Editing a nanobody against a plant protein

The target is a ribosomal protein/NADH dehydrogenase domain-containing protein from Mesangiospermae, possibly just one domain of it.

Target sequence: MFLLQLLNLLRFLYIQRPERVRVEMAWRGNLSRNLKELRVLFCQTSPASAQTREFVQKNYKDLKTLNPRFPILIRECSGVEPQLWARYDMGMEKSVYLEGLTEPQITKMLEELVKGGVAAKA

Starting nanobody, numbered sequentially along the chain: QVQLVETGGGLVQAGGSLRLSCAASGNFFLLNEVGWFRQAPGKQRELVAAIRISGKTEYADSVKGRFTISRDNTKGSVYLQMNSLKPEDTAVYYCAAVIVISSSGRFDYWGRGTQVTVSS

Predicted structure:
Amino acid sequence: MFLLQLLNLLRFLYIQRPERVRVEMAWRGNLSRNLKELRVLFCQTSPASAQTREFVQKNYKDLKTLNPRFPILIRECSGVEPQLWARYDMGMEKSVYLEGLTEPQITKMLEELVKGGVAAKA
Amino acid sequence: QVQLVETGGGLVQAGGSLRLSCAASGNFFLLNEVGWFRQAPGKQRELVAAIRISGKTEYADSVKGRFTISRDNTKGSVYLQMNSLKPEDTAVYYCAAVIVISSSGRFDYWGRGTQVTVSS
């Protein structure tokens, strides 16, 4: 059972990391549990989307590896204002505008979208 | 967690000016949108002005040309400059903010409000 062995390895690596790092990284594995879909909208070339393009370049592979069946839609449209969209249960959606944010700040906004699923449960 | 505190309210004569300030504690750079709302006695709360993290602004028609919203992301503050004040502008003014915009359009964080009274 290669998938079970892989899951056990991932759990082993996760436990061995410092507790503060494990807590800060835990939300990345929970996209599929908290969200139904993530969409990232941006312009291929505009300076307003540059940090969003960097965010996608740096994070997409890791997020997809941790959430292999979870839809992460990358939407490149000319002239679009850069945005993250999260779809939740019951058709609820939340979004955030990304213009003016650095890549680390965009990563923080994604964390807030994932935590927004927690707020919706209340 | 974000706490919002409004200051700068008070009594002013018609035609005068006031500057409202909204100080945010916590991760201010994450406030995707900040707005000023007002509520007069017996009336519904209404949006006055809003500003996105990018600096893009929106104004109610009743205040366009008289009010200016601005933000200082480094100080964690948002301002509402109110010029040419009218008695009709008398209300409690609230600062409100959201980190993530919901499909409901609601702001998640609200200040206590500051009274603005414009005498004729």

All structures and binding outcomes here are computed predictions; none has been measured.

What does N32V, in the binder's CDR1, do to the starting design, our first reference?

Result: The modelled interaction gets weaker. N32 lies against the target's strand residues V96 and Y97 and hydrogen bonds to the Y97 backbone. With valine, no reliable pose emerges. Valine's side chain cannot hydrogen bond, which may explain the loss. The reference keeps N32.

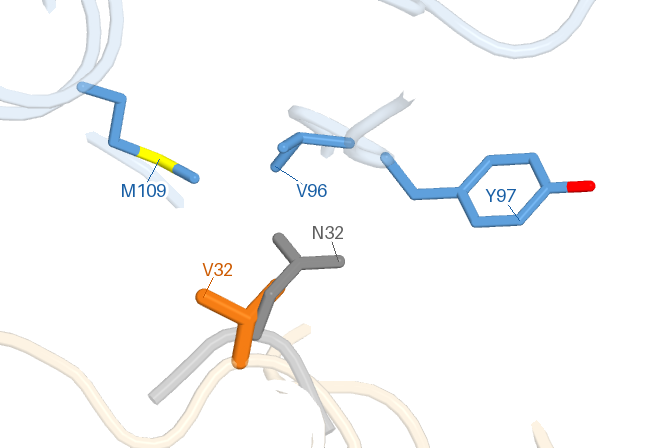
N32V with target V96, Y97 and M109, showing the old side chain in gray, the new one in orange and target residues in blue. These views use one predicted model apiece and draw its polar contacts as dashes; a bond that most other predictions lack is treated as absent in the text.

What happens when F29V and E33I enter CDR1 together?

Result: The pair is predicted to bind much more tightly and becomes the reference. Binder F29 rests on the target's helical Q105, whereas V29 only grazes Q105 and L101. Position 33 has no steady target contact before or after, though binder I53 gains one with target Y97. This step alone cannot divide the credit between the edits.

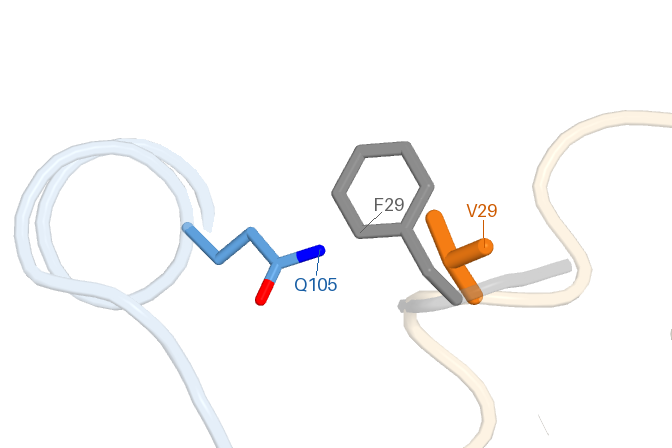
F29V beside target Q105.

How does I101Y, in CDR3, fare?

Result: Computed binding goes down sharply, so I101 stays. The isoleucine forms a backbone-to-backbone hydrogen bond with target S95 and nestles against S95 and Y97. Tyrosine keeps the bond but loses the packing, while binder L30 leaves target K108 and binder I53 leaves Y97. The large ring probably fits poorly against this strand.

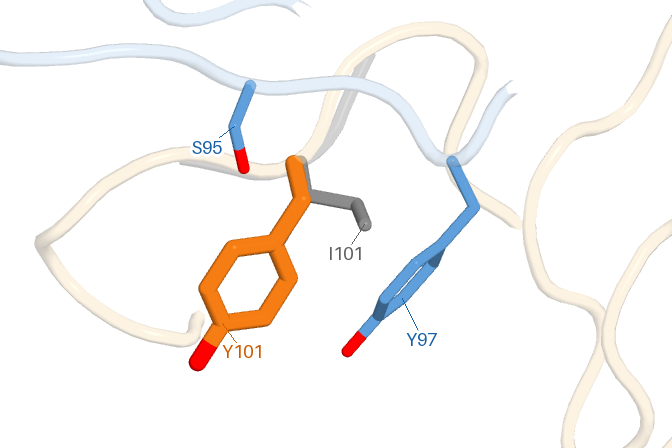
I101Y with target S95 and Y97.

And L30F, in CDR1?

Result: The edit is predicted to be neutral. Binder L30 touches K108 and M109 on the target's helix, and phenylalanine reaches L101 and Q105 as well. Broader contact does not necessarily improve a design, and L30 remains.

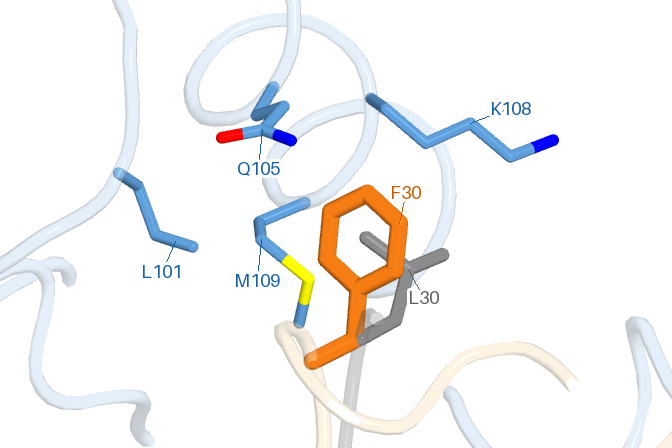
L30F among target L101, Q105, K108 and M109.

What follows from R52K, an exchange of positive side chains in CDR2?

Result: Computed binding hardly moves. Binder R52 forms a salt bridge with target E81, and both leans on and hydrogen bonds to Y97. Lysine keeps the bridge and packing but drops the hydrogen bond, and binder L30 loses target K108. That bond therefore looks dispensable, although the reference retains arginine.

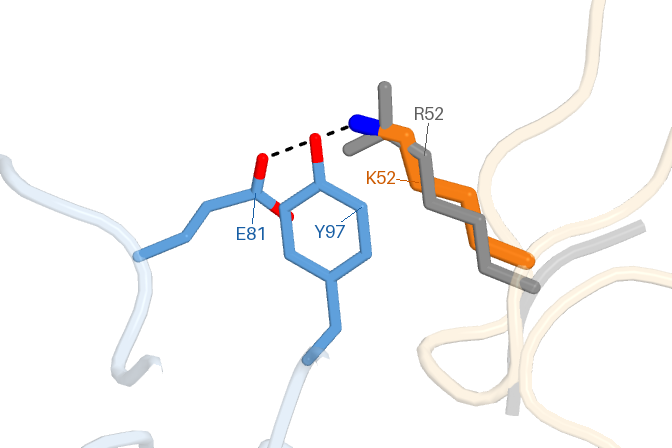
R52K with target E81 and Y97.

What about V29F, which returns the binder's original CDR1 residue?

Result: The predicted effect is positive, giving a new reference. Where valine only brushes the target, the ring settles against L101, Q105 and K108, although binder L30 loses target M109. A broad ring plausibly covers the leucine and the hydrocarbon parts of the two polar side chains better.

This design differs from the start only by E33I, so that edit earns the credit for the earlier large gain. Its contacts do not explain why; an indirect effect on the binder's loops is one possibility.

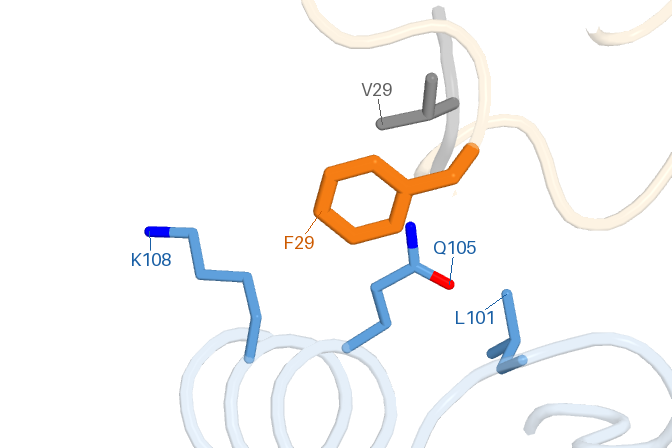
V29F with target L101, Q105 and K108.

What does E58N do in CDR2?

Result: The modelled interaction is essentially unchanged, and E58 stays. Neither side chain makes steady contact with the target. Binder R52 loses its hydrogen bond to target Y97, again at no evident cost.

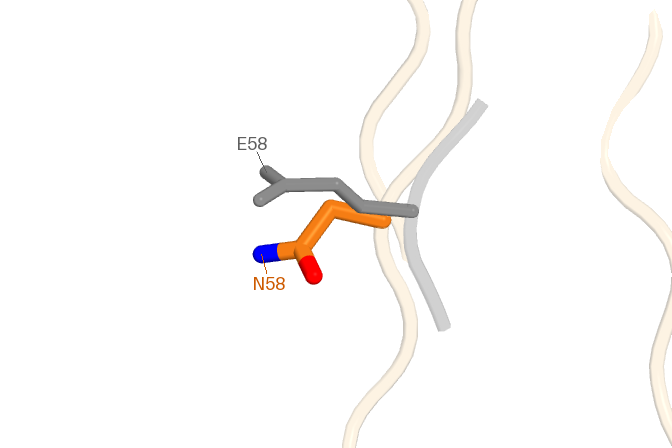
E58N, with no target residue near enough to draw.

How does the complex respond to I99W in CDR3?

Result: The edit is predicted to be strongly deleterious and is dropped. Both residues meet the target's helical E112, but the neighbors change. Binder V100 loses target E112, I101 loses its packing with S95, and S102 loses K94. Binder S103 gains a backbone hydrogen bond to target E93, yet the pattern suggests that tryptophan's bulk unsettles the loop.

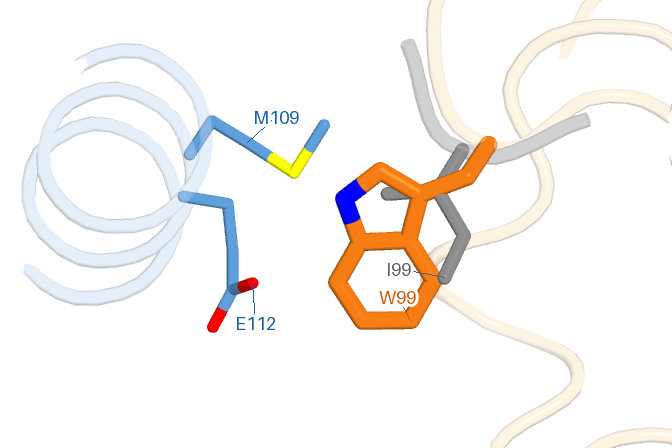
I99W beside target M109 and E112.

What comes of V100L, also in CDR3?

Result: Computed binding goes up, and this design becomes the reference. Binder V100 touches K94 and V96 on the target's strand and E112 and L113 on its helix. Leucine keeps all but V96, and binder S102 loses its packing with K94. The contacts alone do not explain the gain, but the longer nonpolar side chain may fill the space between strand and helix more snugly.

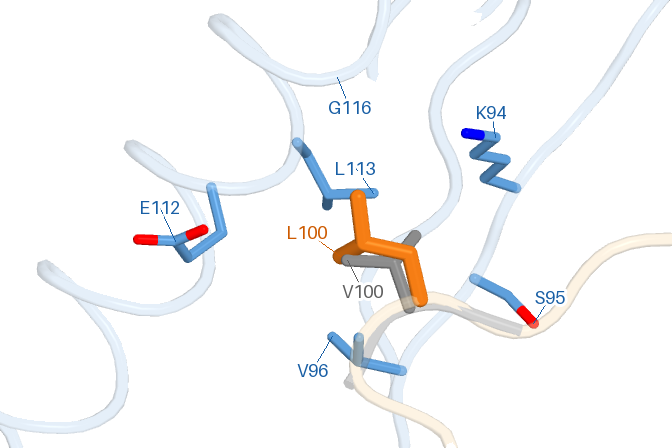
V100L with target K94, S95, V96, E112, L113 and G116.

Where does I99K take the binder's CDR3?

Result: The modelled interaction gets much weaker, so I99 stays. Isoleucine rests against target E112, while the lysine variant has no dependable pose. A salt bridge might seem available, but this spot apparently prefers nonpolar packing: a nearby acid is not sufficient reason to add a base.

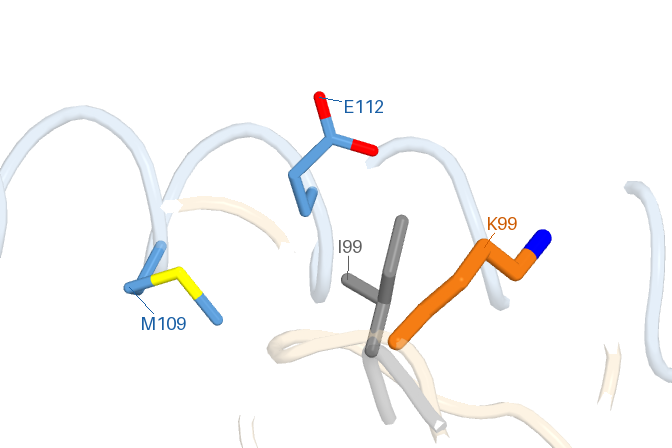
I99K laid onto the reference pose, near target M109 and E112.

And I99N at the same binder position?

Result: This variant is predicted to bind more weakly and is set aside. Isoleucine's firm contact with target E112 gives way to glancing ones with S95, V96, M109 and E112, although binder L30 regains target M109. Taken with tryptophan and lysine, asparagine suggests that the site needs both moderate size and nonpolar character.

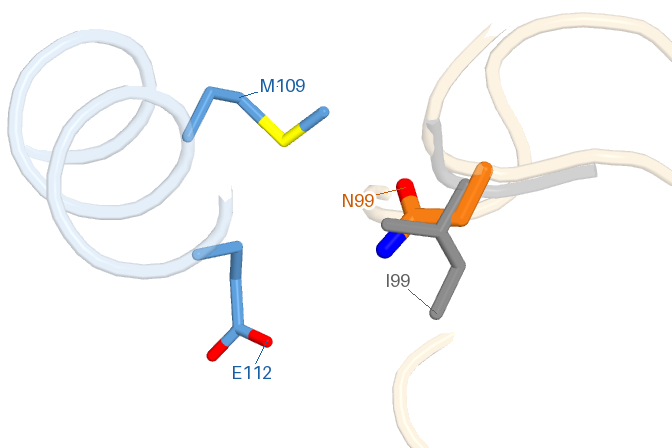
I99N beside target M109 and E112.

What is the effect of I101E in CDR3?

Result: The predicted effect is strongly negative, and the reference is unchanged. The backbone bond to target S95 survives, but the packing with S95 and Y97 disappears. Binder R52 loses its E81 salt bridge and Y97 hydrogen bond, and I53 leaves Y97, while L30 gains target M109. A carboxylate probably suits this uncharged patch poorly, with consequences reaching into CDR2.

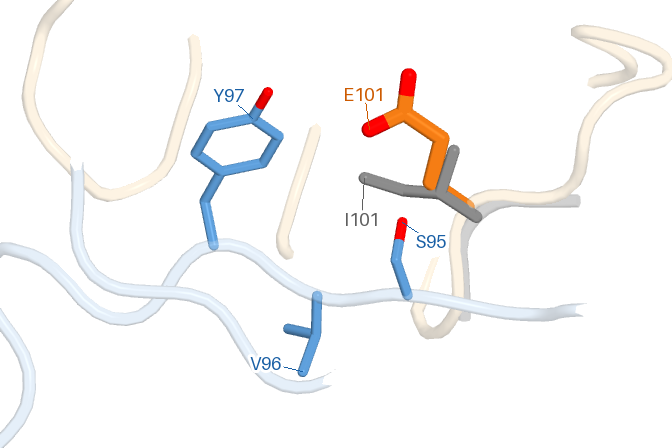
I101E with target S95, V96 and Y97.

What happens with R52G in CDR2 and L100D in CDR3 together?

Result: Computed binding goes down steeply, and neither edit is kept. In the reference, binder R52 engages target E81 and Y97, and binder L100 sits against K94, E112 and L113. The variant cannot be placed with confidence. Glycine removes the salt-bridging side chain, and aspartate would bring negative charge near L113 and E112. Either or both could be responsible.

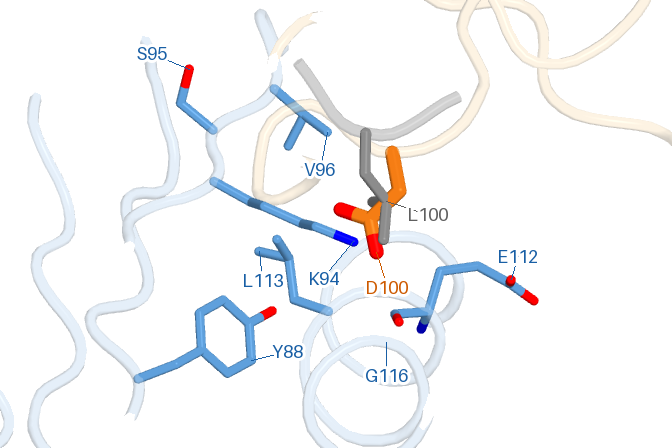
L100D laid onto the reference pose, with target Y88, K94, S95, V96, E112, L113 and G116.

How does I101H fare in CDR3?

Result: The modelled interaction gets weaker, so isoleucine remains. Histidine keeps the backbone bond to target S95 and the packing with S95 and Y97, and even adds V96. These contacts do not account for the decline. Since tyrosine and glutamate also lose ground, a branched, wholly nonpolar side chain may be the better match.

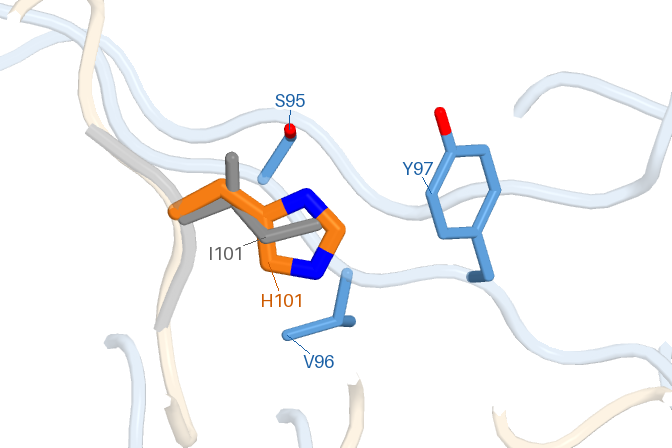
I101H with target S95, V96 and Y97.

What does F29Y do in CDR1?

Result: The edit is predicted to be neutral, and F29 stays. Both rings lie against target L101, Q105 and K108. The ring seems to be what matters, with the hydroxyl simply tolerated.

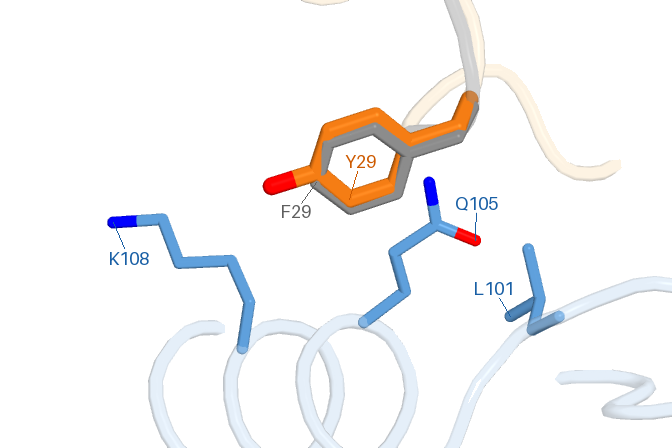
F29Y with target L101, Q105 and K108.

And S102A in CDR3?

Result: Computed binding stays about level, so S102 is retained. Serine and alanine both only skim target E93 and K94, suggesting that the serine hydroxyl contributes little.

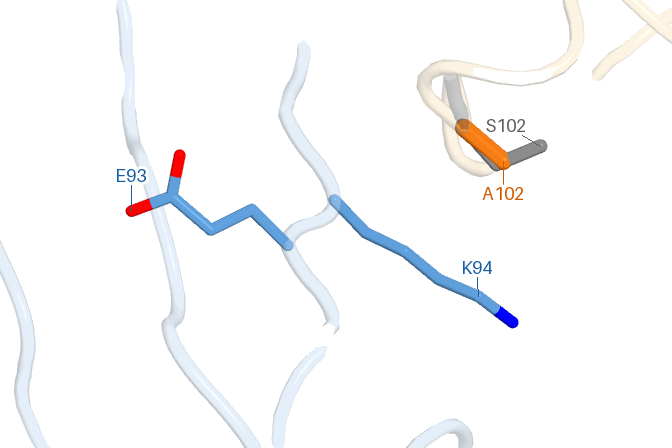
S102A beside target E93 and K94.

The best design overall carries E33I and V100L. It has a confidently modelled interface and is predicted to bind much more tightly than the start.

Final sequence: QVQLVETGGGLVQAGGSLRLSCAASGNFFLLNIVGWFRQAPGKQRELVAAIRISGKTEYADSVKGRFTISRDNTKGSVYLQMNSLKPEDTAVYYCAAVILISSSGRFDYWGRGTQVTVSS

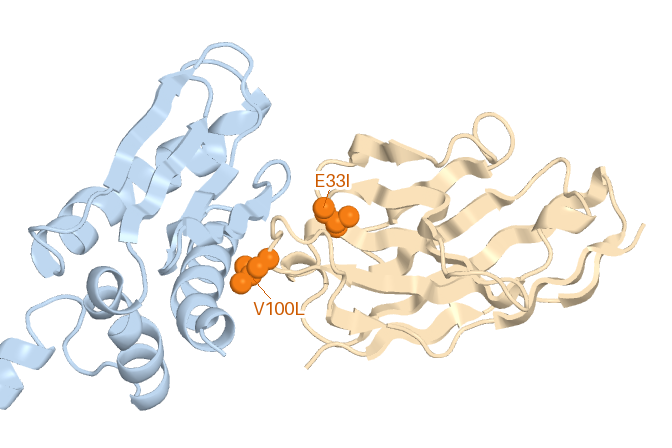
The final complex, with the target in pale blue, the binder in pale orange and the side chains that differ from the start as orange spheres.

What, then, does this target want from a binder? The predictions favor aliphatic side chains across CDR3 positions 99 to 101: isoleucine at 99 against target E112, leucine at 100 between target K94, E112 and L113, and isoleucine at 101 against target S95 and Y97, with its backbone bonded to S95.

In CDR1 they favor an aromatic ring at 29 over target L101, Q105 and K108, asparagine at 32 to bond with the target's Y97 backbone, and isoleucine rather than glutamate at 33, despite its lack of steady contact. In CDR2, either arginine or lysine at 52 pairs with target E81. Binder I53 touches target Y97 and L101, and S54 touches E99, though neither position is varied. Binder positions 30, 58 and 102 tolerate the edits tried.

The predictions argue against valine at 29 or 32, against bulky, polar or charged replacements at 99 and 101, and against combining glycine at 52 with aspartate at 100.